# Editing a nanobody against a Lactobacillaceae flavoprotein domain-containing protein

Target, a flavoprotein domain-containing protein from Lactobacillaceae (possibly a single domain): MKRILLAGAMDATSQTFVRQLSENNQLQLTVYTPSAVTLPQTVTALTEETLDEGGLTAAMMDQDIVVALIPTIKLANTVTTLITAAQATGTSQVIVSRTDDIVELPGQIRDARRRLMTAHLNFDLVDGLAGVSTLLAVNPAPTAVFDPETSFPIEQMMS

Starting nanobody, numbered sequentially along the chain: DVQLVESGGGSVQAGGSLRLSCAASGKTSNLRMMGWFRQAPGKEREGVAAGHRAYDVTYYADSVKGRFTVSLDNAENTVYLQMNSLKPEDTALYYCAAQKLFEDGALSPELYDYWGQGTQVTVSS

Structure prediction before any mutation:
């Protein structure tokens, strides 16, 4: 059972993604969001009007993977908050997903990248939910193998 | 702080196979991706294949898909490239590379932080 936190503002697309992900009974999902959401009862929803470092840190406790949904305009500062929370909780796997395709804010992207690179933590930086889906090996059918051991190349070629 | 050492290069006839290995040493705990790049004389370095160390995801250049297989042994900090059905166009210097931060564009050389010295693969007609 993998415990996954999804943190950030949620729209119809991200809620659909959570519903699809929840169909995998090997996953335990928590959502930490300022948004009003309609999600299956198997998903724990932590709804708060504003998200802050303390609430994020509490939500990240005992999570195996954290997926953070961050608009580019807030990317660098939110990444700093994530780094602090990950250090405090010992969270080893964080996926930072940019929720838009804005390219006119290169400073945000550059600064976020620099902060992630120097934190010496296991972070991934992806574009959109498609990037998250790729890393989690998720598609519309919950047939994606999330367990690295079953998908790890077990055999070297016998030469 | 991270060293990458390739092995397994050589010369083969078209249709043959080779297996490349790359061992990482040093401060390897935060490496997110390991992969293979190649550079033929007079050409740009290009991504060949790469694998994520934490998730079950691999990436392949279209030109090698179905012929090459990347695999990782995280316990040994080693990445492999099994190259089958080799063509003269596969002749190149092959580099092992690793990155600390995974970003979309897993076969983009500019996203990789550490590089090996390269191992030559030559495929004859």
């Amino acid at each position: 059972m993998k415990r996954i936190l999804l943190a950030g503002a949620m729209d119809a697309t991200s809620q659909t993604f959570v519903r699809q992900l929840s169909e995998n009974n090997q996953l335990q999902l928590t959502v930490y969001t300022p948004s009003a959401v309609t999600l299956p009862q198997t998903v724990t929803a932590l709804t708060e009007e504003t998200l802050d470092e303390g609430g994020l840190t509490a939500a990240m406790m005992d999570q195996d993977i954290v997926v953070a949904l961050i608009p580019t305009i807030k990317l660098a500062n939110t990444v700093t908050t994530l780094i602090t929370a990950a250090q405090a909780t010992g969270t080893s796997q964080v996926i930072v997903s940019r929720t838009d395709d804005i390219v006119e804010l290169p400073g945000q992207i550059r600064d976020a990248r620099r902060r992630l690179m120097t934190a010496h933590l296991n972070f991934d930086l992806v574009d959109g939910l498609a990037g998250v889906s790729t890393l989690l090996a998720v598609n519309p059918a919950p047939t994606a193998v999330f367990d690295p051991e079953t998908s790890f190349p077990i055999e070297q070629m016998m030469s | 702080d991270v060293q990458l050492v390739e092995s397994g290069g050589g010369s083969v006839q078209a249709g043959g196979s080779l297996r490349l290995s790359c061992a990482a040493s040093g401060k390897t705990s935060n490496l997110r991706m390991m992969g293979w790049f190649r550079q033929a004389p007079g050409k740009e370095r290009e991504g060949v294949a790469a694998g994520h160390r934490a998730y079950d995801v691999t990436y392949y250049a279209d030109s090698v898909k179905g012929r090459f297989t990347v695999s990782l042994d995280n316990a040994e900090n080693t990445v492999y490239l099994q190259m089958n059905s080799l063509k003269p166009e596969d002749t190149a210097l092959y580099y092992c590379a690793a990155q600390k931060l995974f970003e979309d564009g897993a076969l983009s050389p500019e996203l990789y932080d550490y590089w090996g010295q390269g191992t030559q693969v030559t495929v004859s007609s």

All structures here, and all judgments of whether an edit strengthens, weakens or maintains binding, are computed rather than measured.

## Design 1: positions 30, 32 and 103

Leucine in place of the nanobody's Asn30, tryptophan in place of Arg32 and phenylalanine in place of Glu103 are predicted to diminish binding greatly. In the starting complex, CDR1 residue Asn30 hydrogen-bonds to the backbone of target His120. Arg32 forms a salt bridge with target Asp124, and CDR3 residue Glu103 forms another with target Arg113. The variant cannot be placed reliably, plausibly because hydrophobic side chains cannot reproduce these polar pairings. The starting sequence remains the working design.

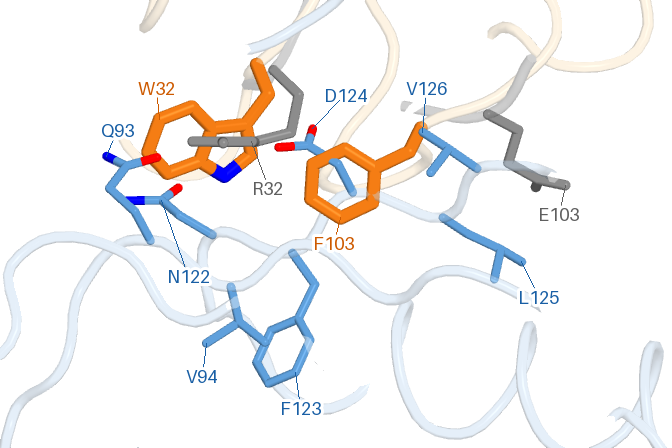
Tryptophan 32 and phenylalanine 103, overlaid on the earlier pose near target Gln93, Asp124 and Leu125, with old side chains gray, new ones orange and target residues blue. Here and below, any dashes link polar atoms that lie close in one sampled model; some don't hold up in repeat predictions, and the text doesn't count them.

## Design 2: positions 59 and 103

Aspartate in place of both Tyr59 and Glu103 brings a large predicted loss. Tyr59, in CDR2, had rested against target Thr134, and Glu103 against target Arg113 and Leu125. Aspartate keeps the charge at 103 but may be too short to reach the arginine. With no dependable pose, either edit could be responsible.

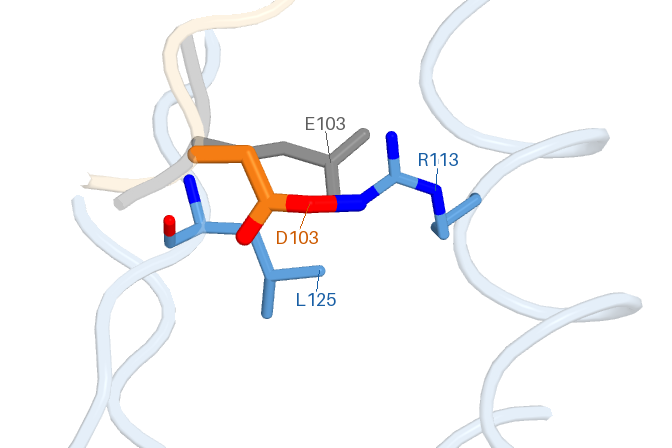
Aspartate in place of Glu103, beside target Arg113 and Leu125.

## Design 3: positions 55 and 100

With phenylalanine in place of Tyr55 and alanine in place of Lys100, predicted affinity is essentially unchanged. The CDR2 ring keeps target Ile95 and Leu135 and, without its hydroxyl, also meets Ile65 and Gln93. In CDR3, alanine only grazes target Met117, where lysine had packed and hydrogen-bonded to the backbone. The effects may cancel, or both may be small. Neither edit is kept.

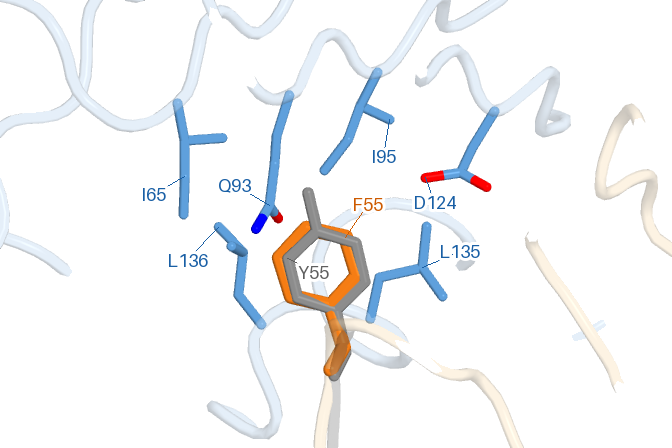
Phenylalanine in place of Tyr55, among target Ile65, Gln93, Ile95 and Leu135.

## Design 4: positions 30 and 32

A nanobody with tyrosine in place of Asn30 and lysine in place of Arg32 is predicted to bind far worse. Its pose is uncertain. Arg32 had hydrogen-bonded to target Gln93 and Asn122 while pairing with Asp124, a network that lysine's smaller charged group may not sustain. Tyrosine could also be too bulky beside target His120.

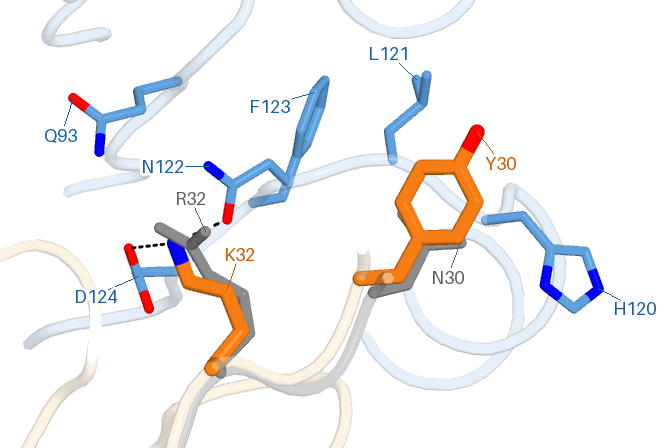
Tyrosine 30 and lysine 32, near target Gln93, His120, Asn122 and Asp124.

## Design 5: positions 52 and 54

Predicted affinity is much lower with serine in place of His52 and valine in place of Ala54. In CDR2, His52 had packed against and hydrogen-bonded to target Asp124, while Ala54 just brushed target Gln93. Serine may fall short of the aspartate, and branched valine may crowd the loop, but no trustworthy pose is available to test either idea.

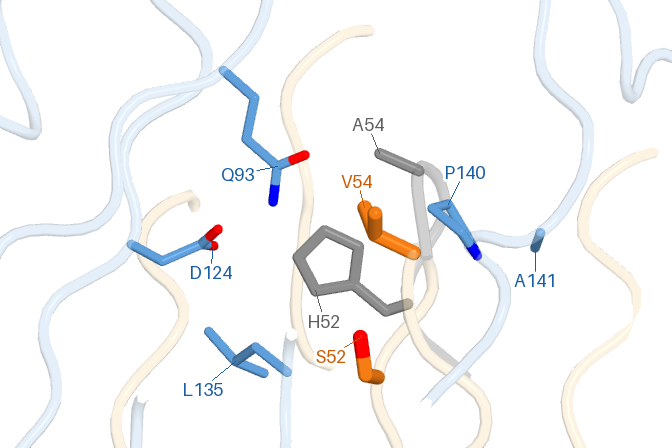
Serine 52 and valine 54, near target Gln93, Asp124 and Leu135.

## Design 6: positions 103 and 104

Tryptophan in place of Glu103 and leucine in place of Asp104 give a steep predicted loss. The edits remove the side chains that paired with target Arg113 and hydrogen-bonded to the backbone of target Asp127, and the model finds no convincing arrangement. Relieving the like-charge proximity of Asp104 to that aspartate apparently cannot compensate.

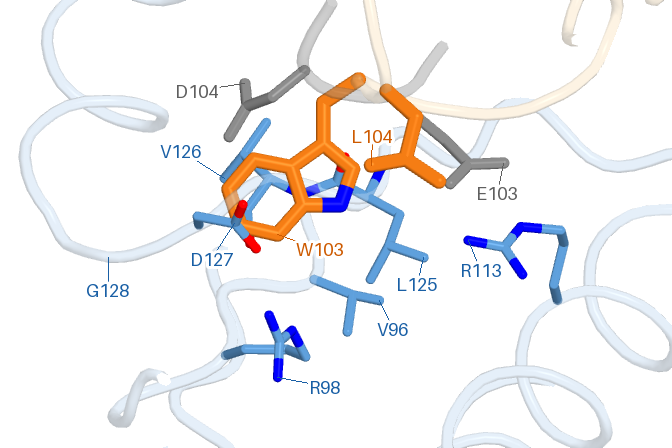
Tryptophan 103 and leucine 104, overlaid on the earlier pose near target Arg113, Val126 and Asp127.

## Design 7: positions 54 and 55

Glycine in place of Ala54, together with phenylalanine in place of Tyr55, is predicted to boost binding. The ring extends its contacts from target Ile95 and Leu135 to Ile65, Gln93 and Leu136, a largely hydrophobic patch that should suit a side chain without a hydroxyl. Glycine, like alanine, scarcely meets target Gln93, but may help the loop settle. Since phenylalanine also appeared in the neutral design 3, it cannot take sole credit. Both edits enter the working design.

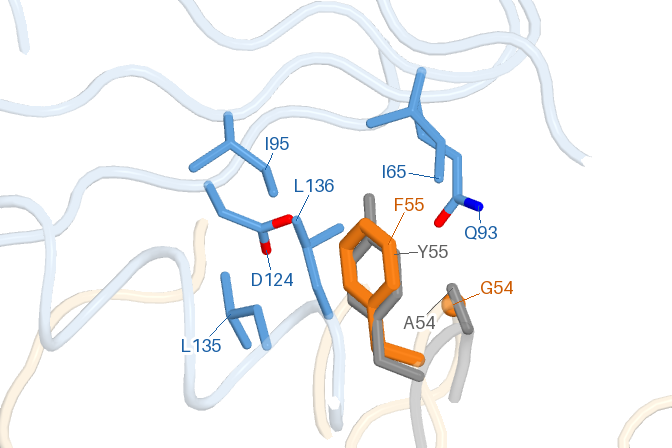
Glycine 54 and phenylalanine 55, beside target Ile65, Gln93, Ile95, Leu135 and Leu136.

## Design 8: positions 99 and 113

Proline in place of Gln99 and glutamine in place of the nanobody's Asp113 produce a large predicted gain. Direct contacts do not explain it: CDR3 position 99 makes no lasting contact before or after, and position 113 only skims target Met117. Elsewhere, Asn30 moves its hydrogen bond from target His120 to Asn122 and gains packing on Leu121, while Leu101 loses target Phe123 and Asp124. Proline may stiffen CDR3, or removing a charge may help. Both edits are carried forward.

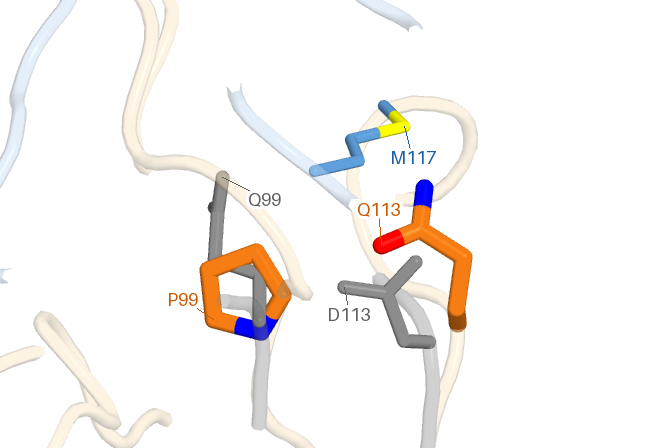
Proline 99 and glutamine 113, shown with target Met117.

## Design 9: positions 30 and 54

Histidine in place of Asn30 and threonine in place of Gly54 are predicted to diminish binding. Histidine still touches target His120 but gives up the Leu121 packing and the Asn122 hydrogen bond. Threonine presses on target Gln93, while Phe55 loses that residue and His52 loses target Leu135. Added bulk at 54 may therefore displace its neighbors.

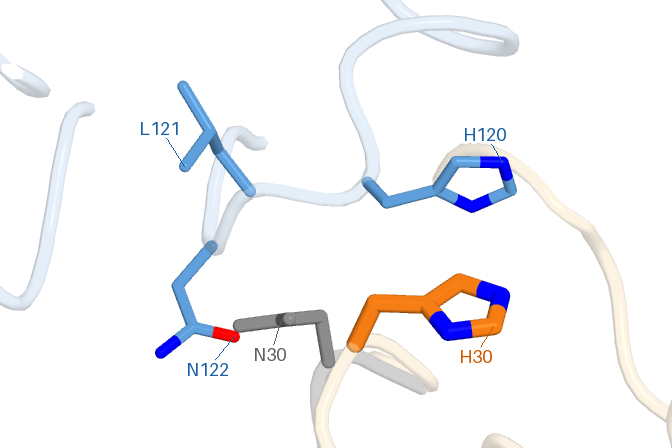
Histidine in place of Asn30 near target His120, Leu121 and Asn122, with the old binder overlaid on the new pose.

## Design 10: positions 54 and 104

The variant with alanine in place of Gly54 and serine in place of Asp104 is predicted to bind worse. Alanine leaves the faint contact with target Gln93 as it was. Serine makes only glancing contacts where aspartate had packed on target Val126 and hydrogen-bonded to the Asp127 backbone. That is the more visible cost, although alanine may contribute.

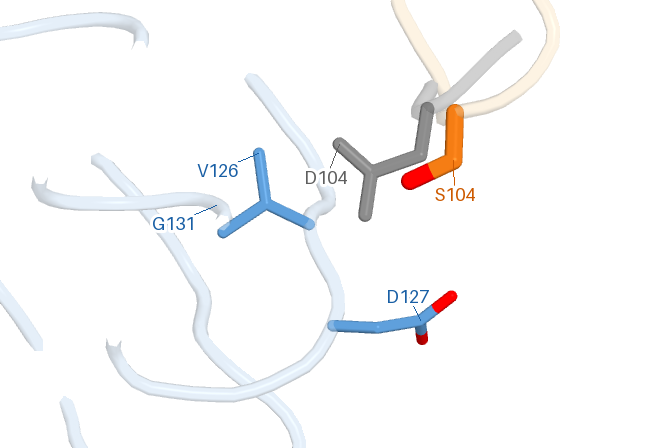
Serine in place of Asp104, near target Val126, Asp127 and Gly131.

## Design 11: positions 54, 55 and 113

A large predicted loss follows from asparagine in place of Gly54, tyrosine in place of Phe55 and glutamate in place of Gln113. Asparagine packs on target Gln93 and glutamate on target Met117, but tyrosine loses target Ile65 and Gln93. Asn30 also loses its hydrogen bond to target Asn122, and His52 its contact with Leu135. The restored hydroxyl at 55, restored charge at 113 and bulk at 54 are all plausible causes.

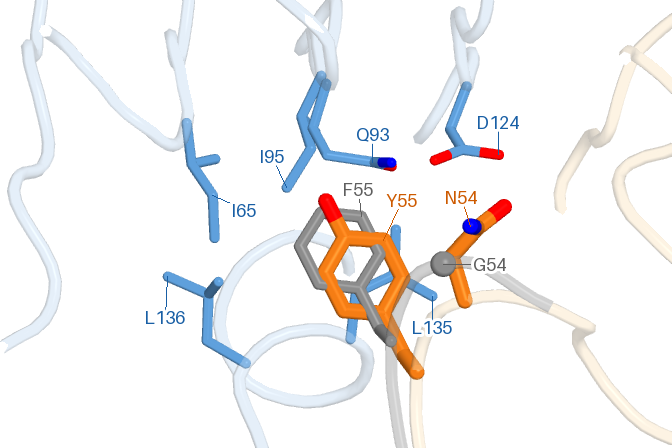
Asparagine 54 and tyrosine 55, near target Ile65, Gln93, Ile95 and Leu135.

## Design 12: positions 29, 101 and 104

With glycine in place of Ser29, isoleucine in place of Leu101 and serine in place of Asp104, predicted affinity is far lower. CDR1 position 29 stays marginal to target Asn122. Isoleucine keeps target Arg113, Leu116 and Met117 but misses Leu125, perhaps because it branches closer to the backbone. Serine again forfeits the hydrogen bond to target Asp127 and the packing on Val126.

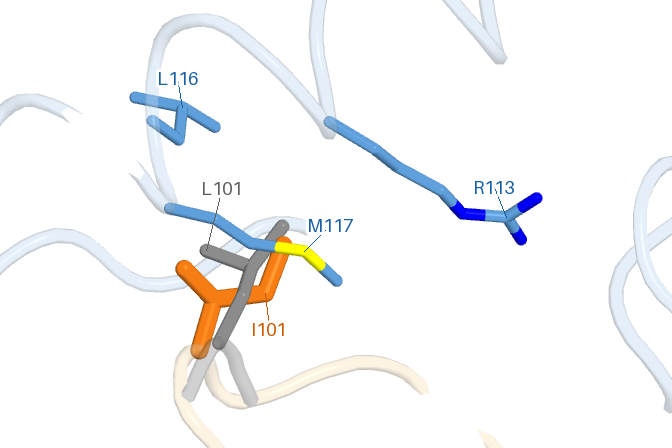
Isoleucine in place of Leu101 near target Arg113, Leu116 and Met117, with the old binder overlaid on the new pose.

## Design 13: positions 54 and 104

Alanine in place of Gly54 and proline in place of Asp104 are predicted to diminish binding sharply. Proline packs on target Val126 and Leu135 but makes no hydrogen bond to Asp127. The pose shifts, and despite some new CDR1 contacts, Asn30 leaves target His120 and Leu121, and Arg32 loses its bond to Gln93. Design 10 shares the alanine and loses less, suggesting that proline suits 104 even less than serine.

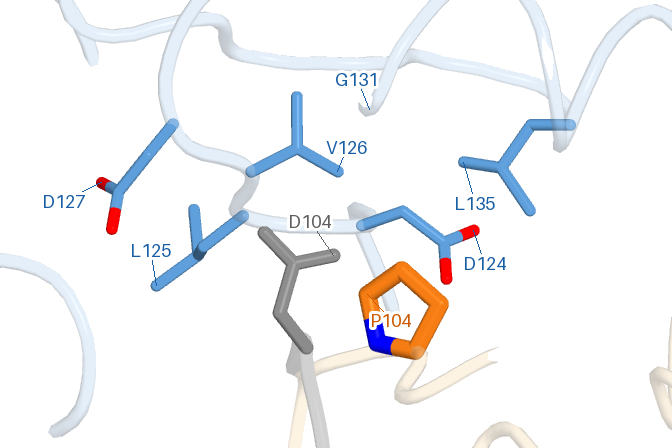
Proline in place of Asp104, near target Val126, Asp127 and Leu135.

## Design 14: positions 54 and 102

Serine in place of Gly54 and isoleucine in place of Phe102 yield a design predicted to bind much worse. No well-defined complex emerges. Phe102, in CDR3, had packed on target Asp124 and Leu135 while its backbone hydrogen-bonded to that of Leu125. Isoleucine may fill this space poorly, though serine's share is unknown.

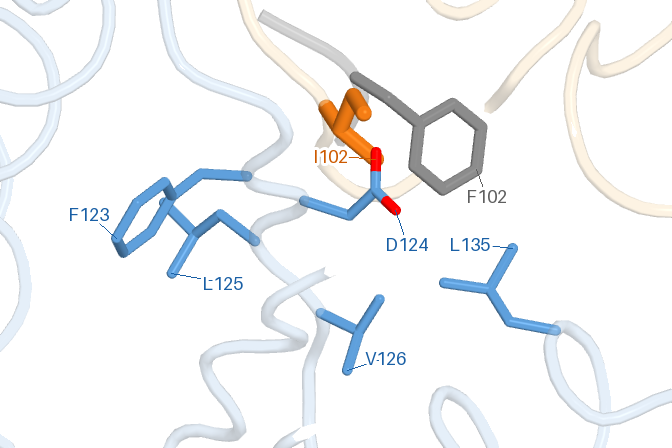
Isoleucine in place of Phe102, overlaid on the earlier pose near target Asp124, Leu125 and Leu135.

## Design 15: positions 33, 104 and 105

Leucine in place of Met33, glutamate in place of Asp104 and proline in place of Gly105 give a predicted gain. Glutamate preserves the packing on target Val126 and the bond to the Asp127 backbone, and remains near that residue's like charge. Positions 33 and 105 have no persistent target contact before or after. The contacts thus leave the gain unexplained, though proline may steady CDR3. All three edits are kept.

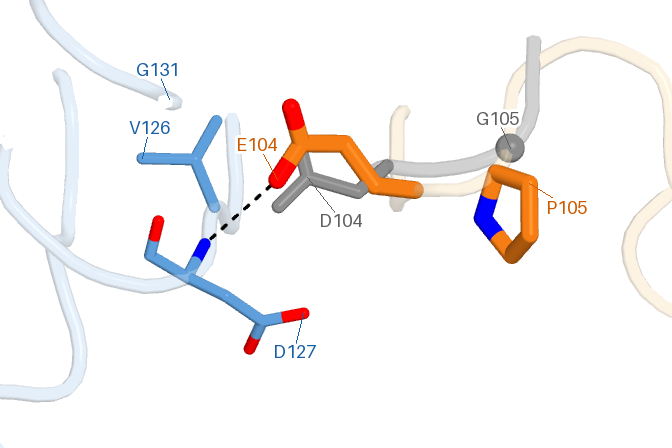
Glutamate 104 and proline 105, near target Val126, Asp127 and Gly131.

## The best design and what the target favors

Design 15 is the best overall, with a confidently modelled interface and predicted affinity far higher than at the start. It carries Leu33, Gly54, Phe55, Pro99, Glu104, Pro105 and Gln113.

Final sequence: DVQLVESGGGSVQAGGSLRLSCAASGKTSNLRLMGWFRQAPGKEREGVAAGHRGFDVTYYADSVKGRFTVSLDNAENTVYLQMNSLKPEDTALYYCAAPKLFEEPALSPELYQYWGQGTQVTVSS

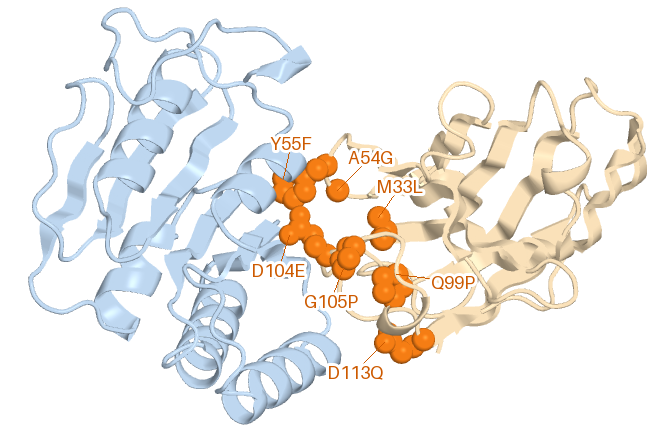
The final complex, with the target pale blue, the nanobody pale orange and side chains that differ from the start as orange spheres.

The predictions favor a binder that engages the target strand from Phe123 to Asp127 with both polar and hydrophobic groups. The nanobody's Arg32 and His52 meet target Asp124, Glu103 pairs with target Arg113, and compact Asn30 fits the target's His120–Asn122 loop. An acidic side chain at 104 bonds to the backbone of target Asp127 despite the nearby like charge.

For packing, the models favor leucine at 101 against target Leu116, Met117 and Leu125, phenylalanine at 102 along the strand, and phenylalanine at 55 against target Ile65, Ile95 and Leu135. Val57 covers target Thr134 and Leu135. Glycine at 54, prolines at 99 and 105, and glutamine at 113 accompany predicted gains with little direct contact.

The predictions argue against replacing the salt-bridging residues, even with the same charge, and against bulk at 30 or 54, isoleucine at 101 or 102, and loss of the acid at 104. Because every design combines edits, these preferences for individual positions remain inferences.